# Substitutions in a nanobody modelled against acyl carrier protein

The target was a bacterial acyl carrier protein.

Target sequence: MEEREIREKVARVVKEKLGVEDDKIVDSAEYVKDLGADSLALVDIAMALEDEFGVKIPDEDINKITTIGATISYIKEHLG

Starting nanobody, numbered sequentially along the chain: EVQLVESGGGLVQPGGSLRLSCAASGFPLRLAYMSWVRQAPGKGLEWIGTIDRRGDTEYNPSLKSLVTISRDNSKNTLYLQMNSLRAEDTATYYCAASVLVLDGGTFPSMYYWGQGTTVTVSS

Predicted complex (target, then binder):
């Protein structure tokens, strides 16, 4: 799966779960600080990403996906 | 405020069955990994099993055939069904939660325990 497709799918999930505008979904954006996520929203995003990409995101990895860019990198490394 | 309150303990005869409940407040169950743990008198803690956020369960292999963990997210309640109870199952039964909590831009896991409910298996 190409990175562009990963980015499009991640952006869709984040927009659906957080209700943010597309222009806020940039690699450096922090879910909490910049996009307004709380614990429930981040768990919902993680679970939606698992479903979207067929990957597993255990709790110890949640802190590795605190930005949009880190999320994309995580998914690229775990697609298989 | 997070609280876990176990109930349903009591006296049961050998071979009997019992269902324990754990009422959670302060967080939705779907946010958490929930576990049952027991402690027999004078013994250490023994993990019974865990139910993850998707509802999938994992059990202590020595207890797997005797117990079933379930939950009802609409009632925010975790359950432990125990069958074919023996005297050695006499213990205080605790529910426990691992919850991701926002702290300064990260989500550390916070651990919460209930007060326990006592099960006595005796003639």
């Amino acid at each position: 799966m190409e990175e562009r497709e990963i980015r499009e799918k991640v952006a869709r999930v984040v927009k659906e779960k957080l209700g943010v505008e597309d222009d806020k979904i940039v690699d450096s954006a922090e879910y909490v600080k910049d996009l307004g996520a709380d614990s429930l929203a981040l768990v919902d995003i993680a679970m939606a990403l698992e479903d979207e990409f067929g990957v597993k995101i255990p709790d110890e990895d949640i802190n590795k996906i605190t930005t949009i860019g880190a999320t994309i990198s995580y998914i690229k490394e775990h697609l298989g | 405020e997070v609280q876990l309150v176990e109930s349903g303990g009591g006296l049961v005869q050998p071979g009997g069955s019992l269902r324990l409940s754990c009422a959670a407040s302060g967080f939705p169950l779907r946010l958490a990994y929930m576990s049952w743990v027991r402690q027999a008198p004078g013994k250490g803690l023994e993990w019974i099993g865990t139910i993850d956020r998707r509802g999938d369960t994992e059990y202590n292999p020595s207890l797997k055939s005797l117990v079933t963990i379930s939950r009802d997210n609409s009632k925010n309640t975790l359950y432990l069904q125990m069958n074919s109870l023996r005297a050695e199952d006499t213990a205080t039964y605790y529910c426990a939660a691992s919850v991701l909590v926002l702290d300064g831009g990260t989500f550390p896991s916070m651990y919460y325990w209930g007060q326990g409910t006592t099960v006595t298996v005796s003639s």

All structures and binding outcomes described here were computed, and none was measured experimentally.

## 1. L31I+L100Y+F107Y

The mutant L31I+L100Y+F107Y was a poorer predicted binder than the starting nanobody, which remained the working design. In CDR1, Leu31 had rested against target Ser39, Leu40 and Val43. In CDR3, Leu100 had contacted target Asp59 and Ile62, while Phe107 covered target Val32, Asp38, Ser39 and Leu42. The mutant could not be placed reliably, and no single substitution could be blamed.

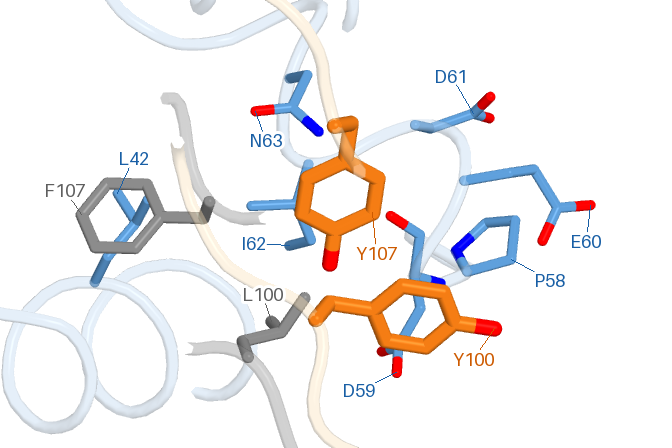
F107Y and L100Y, overlaid on the earlier pose near target Leu42, Asp59, Ile62 and Asn63, with old side chains gray, new ones orange and target residues blue. Each close-up shows one of several predicted models, with close polar atoms joined by dashes; the text goes by what most predictions agree on, which may be fewer bonds.

## 2. L102I

L102I left the modelled interaction essentially unchanged and was not retained. In CDR3, Leu102 had touched target Val32 and hydrogen-bonded through its backbone to target Ser39. Isoleucine lacked that bond but contacted Val32, Asp38 and Ser39, while binder Phe107 exchanged target Ser39 for Ile62 and Thr66. The gains and losses may have cancelled.

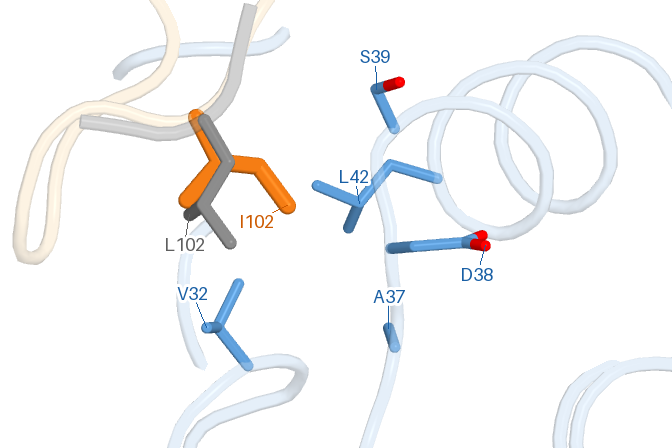
L102I beside target Val32, Asp38 and Ser39.

## 3. R54L

The calculation disfavored R54L. Arg54, in CDR2, had formed salt bridges with target Glu50 and Asp51 and a hydrogen bond to the backbone of target Met47. A leucine side chain can make neither kind of interaction with this acidic helix, which probably explained the result, although the mutant's binding geometry was uncertain.

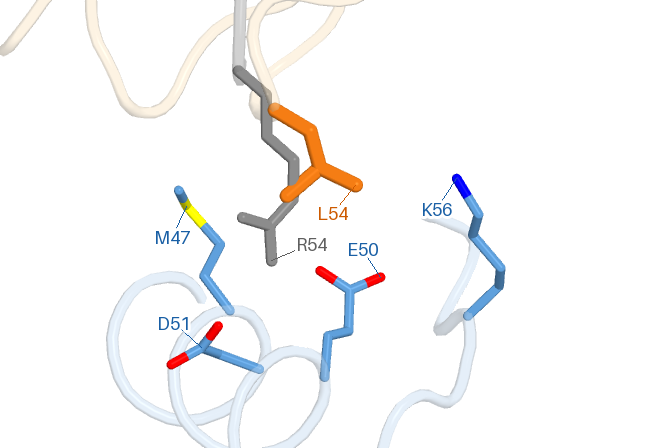
R54L near target Met47, Glu50 and Asp51.

## 4. P108V

P108V was computed to be favorable and entered the working design. Pro108 in CDR3 had only grazed target Asn63, and valine made no persistent contact. Elsewhere, binder Arg53, Leu100 and Phe107 gained contacts with target Met47, Val43 and Ile62, respectively, while CDR1 lost some packing and binder Leu102 lost its hydrogen bond to target Ser39. Removing proline's backbone constraint may have let the loop settle differently.

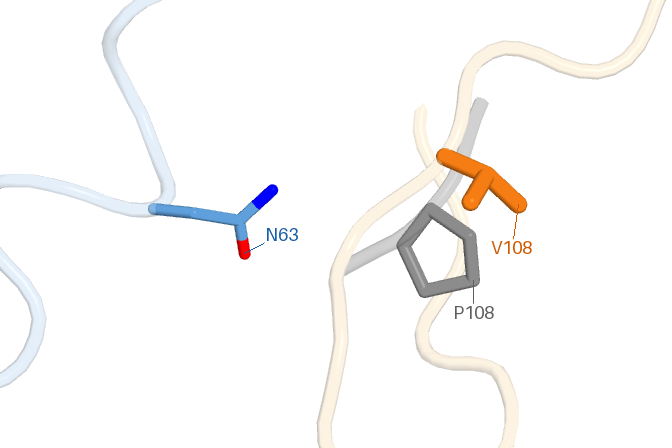
P108V beside target Asn63.

## 5. L29I+D56T+S109P

With L29I+D56T+S109P the modelled interaction grew stronger, and all three substitutions were carried forward. Binder positions 29 (CDR1) and 56 (CDR2) had no stable target contact before or after, and position 109 (CDR3) merely lost a marginal one with target Asp59. The contacts did not explain the gain, and the individual contributions were not separated.

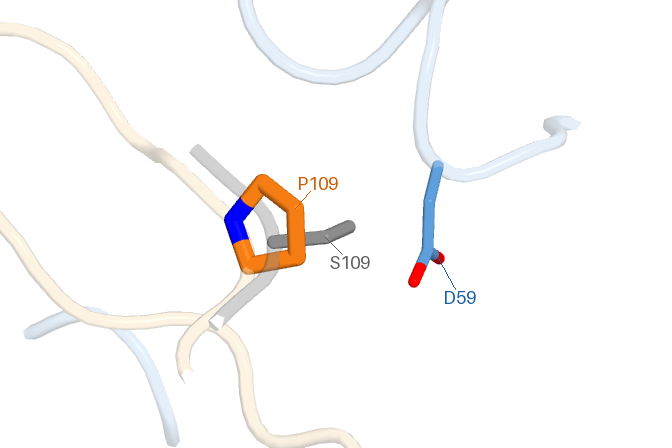
S109P near target Asp59.

## 6. T106L

T106L was computed to be neutral, so threonine stayed. Leucine turned a glancing contact between this CDR3 position and target Asn63 into closer packing, but a hydrocarbon side chain presumably had little to gain against a polar amide.

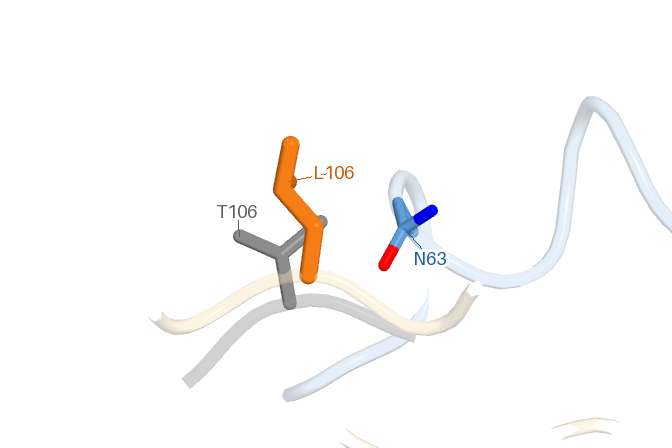
T106L next to target Asn63.

## 7. R54Y+V101L+L102N

R54Y+V101L+L102N was strongly disfavored by the calculation. Binder Tyr54 hydrogen-bonded to target Glu50 and touched Lys56, but lacked arginine's salt bridges and its bond to the Met47 backbone. In CDR3, Leu101 reached target Ser39 and Leu40, Asn102 lay against target Val32 and Ser39, and Leu100 lost its backbone hydrogen bond to Ser39. The lost polar interactions plausibly outweighed the added packing.

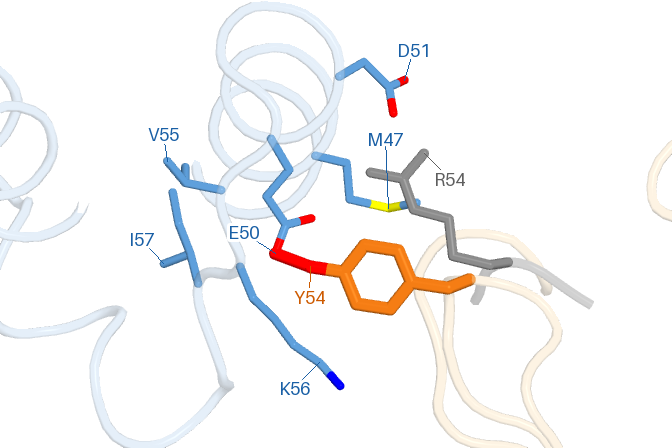
R54Y among target Met47, Glu50, Asp51 and Lys56.

## 8. R30Q+Y33V+R53T

The mutant R30Q+Y33V+R53T was a far poorer predicted binder than the working design. Arg30 in CDR1 had paired with target Asp44, and Arg53 in CDR2 with target Asp59, which binder Tyr33 only brushed. No dependable pose emerged. Removing two positive charges facing an acidic surface was a likely cause, though the substitutions were tested together.

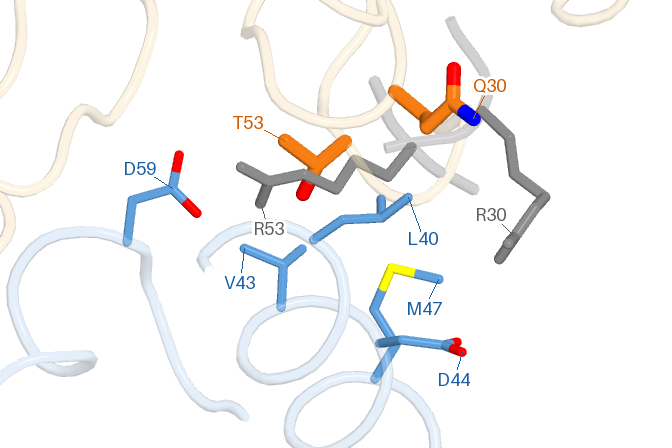
R53T and R30Q near target Val43, Asp44, Met47 and Asp59.

## 9. L31W+R53M+T106H

The modelled interaction became much weaker with L31W+R53M+T106H. Binder Leu31 had lain against target Leu40, Val43 and Asp44, and binder Thr106 at the fringe of target Asn63. Methionine could not reproduce the salt bridge from binder Arg53 to target Asp59, and tryptophan may have been too bulky, but the mutant's placement was too uncertain to check either explanation.

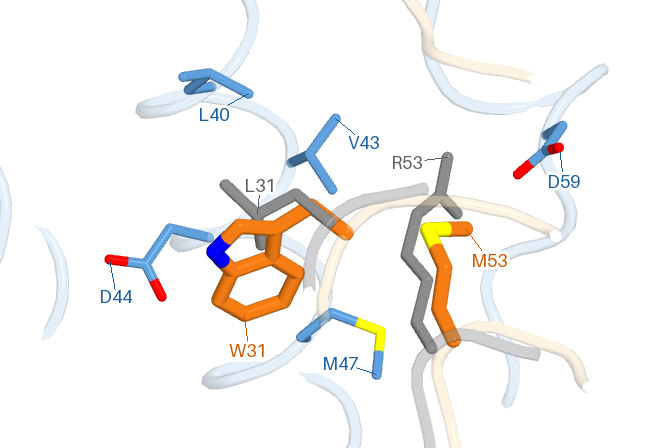
L31W and R53M with target Leu40, Val43, Asp44, Met47 and Asp59.

## 10. L31F

L31F made no appreciable difference to predicted binding and was not adopted. Phenylalanine met the same target residues as leucine: Leu40, Val43 and Asp44. This helical surface apparently accepted either hydrophobic side chain without rewarding the larger one.

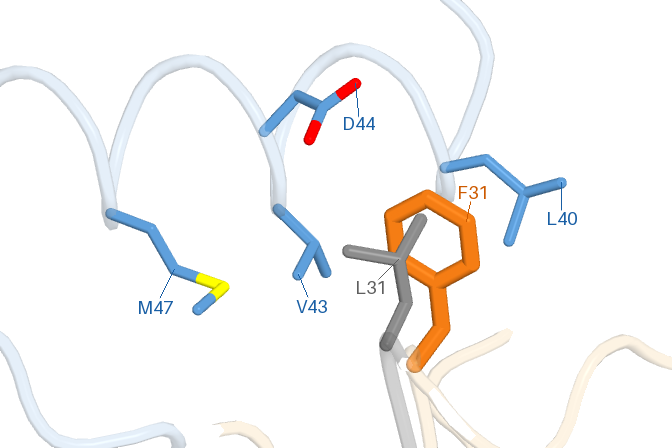
L31F against target Leu40, Val43 and Asp44.

## 11. P28W+R30N+R54Y

P28W+R30N+R54Y was computed to be highly unfavorable. Pro28 in CDR1 had contacted target Leu40, while binder Arg30 and Arg54 had supplied the salt bridges to target Asp44, Glu50 and Asp51. The mutant found no well-defined orientation. Lost charge pairing was again a plausible cause, although the tryptophan could also have contributed.

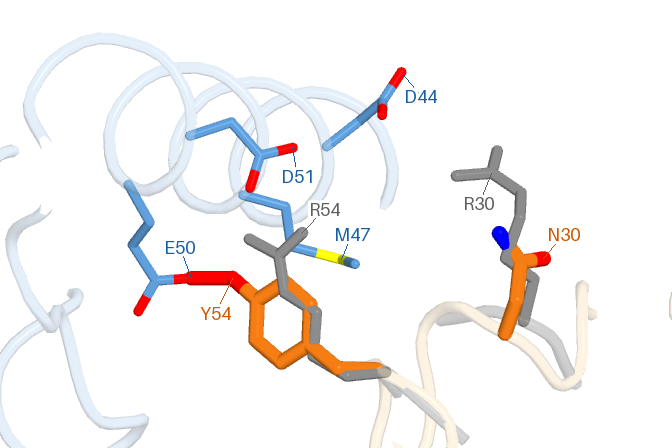
R54Y and R30N near target Asp44, Glu50 and Asp51.

## 12. F107A

The calculation favored F107A, which joined the working design. Phenylalanine had contacted target Val32, Ser39, Leu42, Ile62 and Asn63, whereas alanine kept only the backbone hydrogen bond to Asn63. Binder Leu102 meanwhile gained contacts with target Asp38 and Ser39. Despite its broad contact, the ring may have hindered the seating of the rest of CDR3.

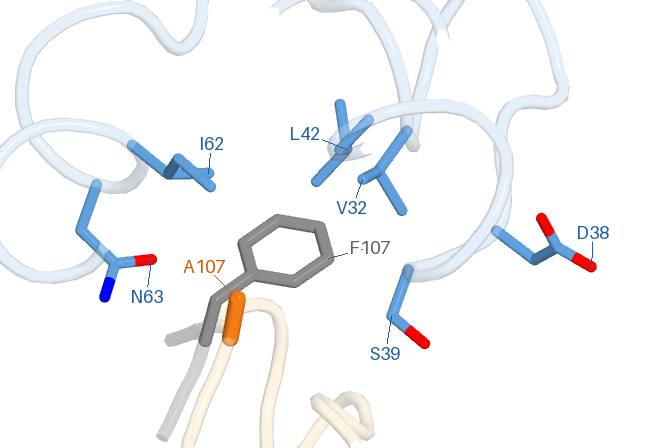
F107A amid target Val32, Ser39, Leu42, Ile62 and Asn63.

## 13. L102I

Introduced into the design carrying Ala107, L102I weakened the modelled interaction. Leucine had spanned target Val32, Asp38 and Ser39, but isoleucine reached only Ser39. The same substitution had been neutral in the starting nanobody, suggesting that the intervening changes, perhaps the removal of binder Phe107, had made side-chain shape here more important.

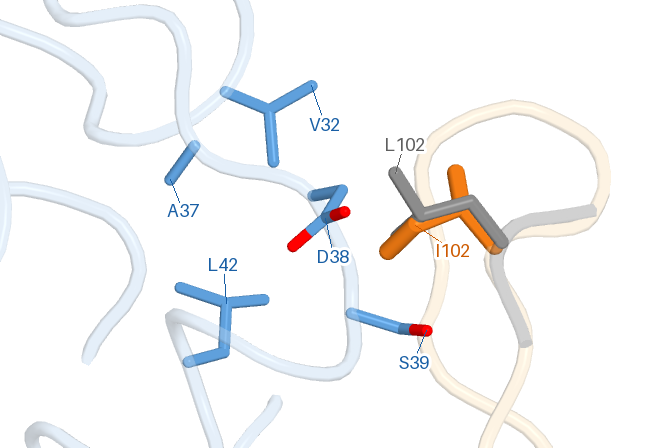
L102I alongside target Val32, Asp38 and Ser39.

## 14. R54Y+L100M+V101W

R54Y+L100M+V101W gave a much poorer predicted binder. Binder Met100 preserved leucine's contacts and added target Asp59, and binder Trp101 reached target Leu40. Tyr54 in CDR2 hydrogen-bonded to target Glu50 and the Met47 backbone but formed no salt bridges. Neutral hydrogen bonds thus seemed an inadequate replacement for charge, although R54Y was never tested alone.

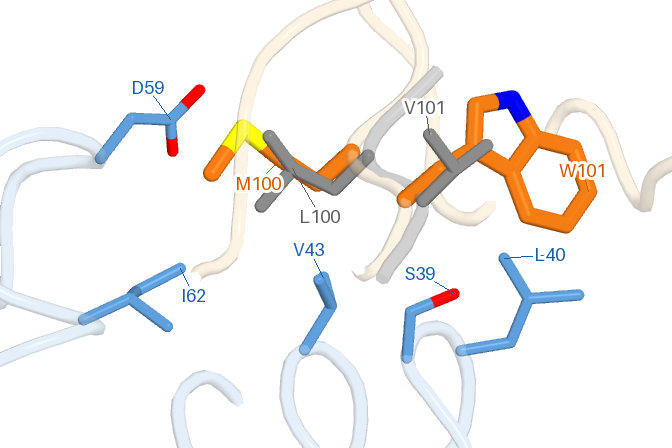
L100M and V101W near target Ser39, Leu40, Val43 and Asp59.

## 15. R53T

On its own, R53T was strongly disfavored by the calculation. Arginine had lain across target Val43 and Met47 while forming a salt bridge with target Asp59. The short, neutral threonine retained only the Met47 contact, implying that reach, charge or both mattered.

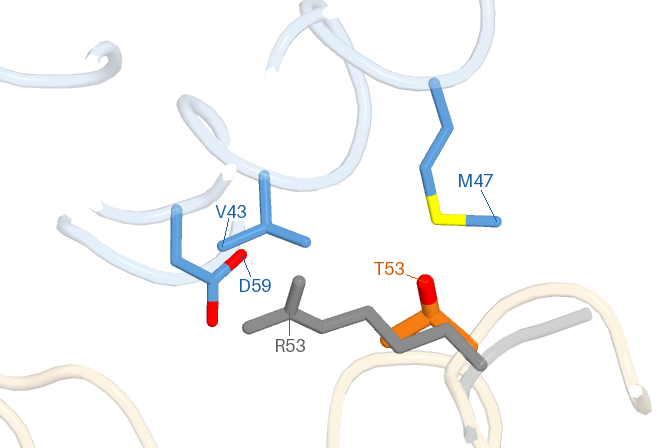
R53T beside target Val43, Met47 and Asp59.

## 16. R53Y

R53Y made the modelled interaction far weaker. Tyrosine contacted target Val43, Met47 and Asp59 but could not form the salt bridge, and the neighboring binder Arg54 lost its packing and hydrogen bond with Met47. Taken with the threonine result, this suggested that reach was insufficient and that the site preferred a flexible, positively charged side chain.

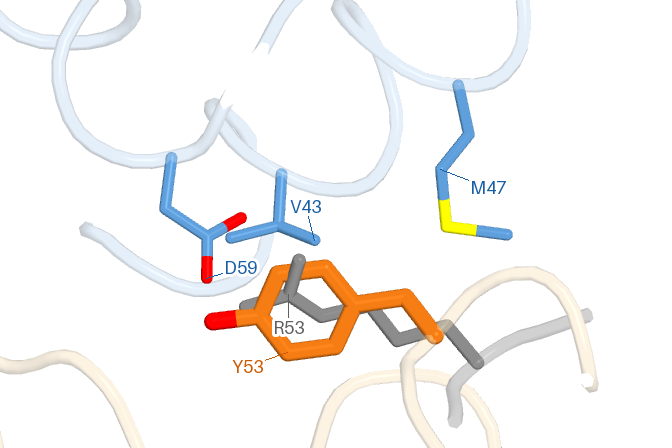
R53Y against target Val43, Met47 and Asp59.

## 17. V101A

The calculation was indifferent to V101A, and the working design kept valine. Both side chains only skimmed target Ser39, so this CDR3 position appeared to contribute little directly.

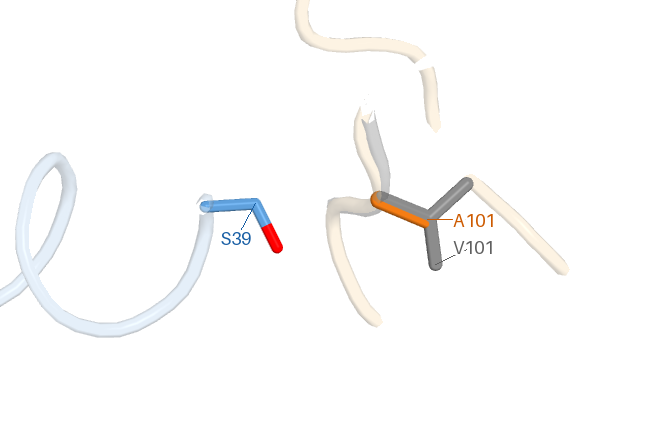
V101A near target Ser39.

## The final design and the target's preferences

The best design carried L29I+D56T+F107A+P108V+S109P. It was a far better predicted binder than the starting nanobody, and its interface was modelled with confidence.

Final sequence: EVQLVESGGGLVQPGGSLRLSCAASGFPIRLAYMSWVRQAPGKGLEWIGTIDRRGTTEYNPSLKSLVTISRDNSKNTLYLQMNSLRAEDTATYYCAASVLVLDGGTAVPMYYWGQGTTVTVSS

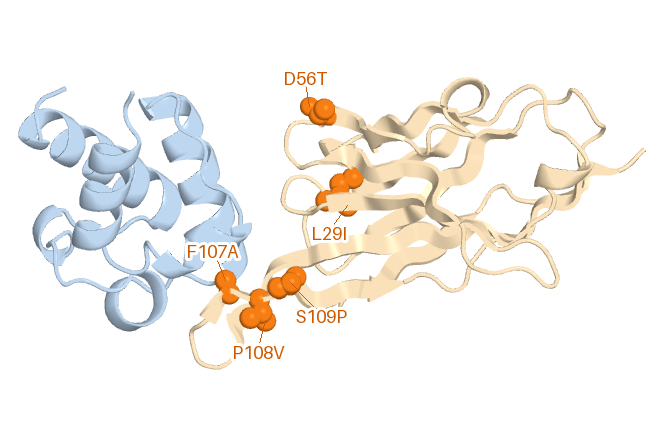
The final complex, with the target pale blue, the binder pale orange and side chains that differ from the start as orange spheres.

The predictions favored positive charge facing the target's acidic helices. The clearest cases were binder Arg53, paired with target Asp59, and binder Arg54, paired with target Glu50 and Asp51. Binder Arg30 paired with target Asp44, but was only ever replaced alongside other residues.

Hydrophobic binder residues completed the interface: Pro28 against target Leu40, leucine or phenylalanine at 31 against target Leu40 and Val43, Leu100 against target Val43, and Leu102 across target Val32, Asp38 and Ser39. The binder backbone at 100 and 107 hydrogen-bonded to target Ser39 and Asn63, respectively. In CDR3, the calculation preferred alanine to phenylalanine at 107 and valine to proline at 108.

The predictions argued against exchanging the interface arginines for neutral residues, even ones that kept the packing, and against isoleucine at 102 in the final loop. Extra bulk at binder positions 31, 101 and 106 brought no computed benefit in any mutant tested.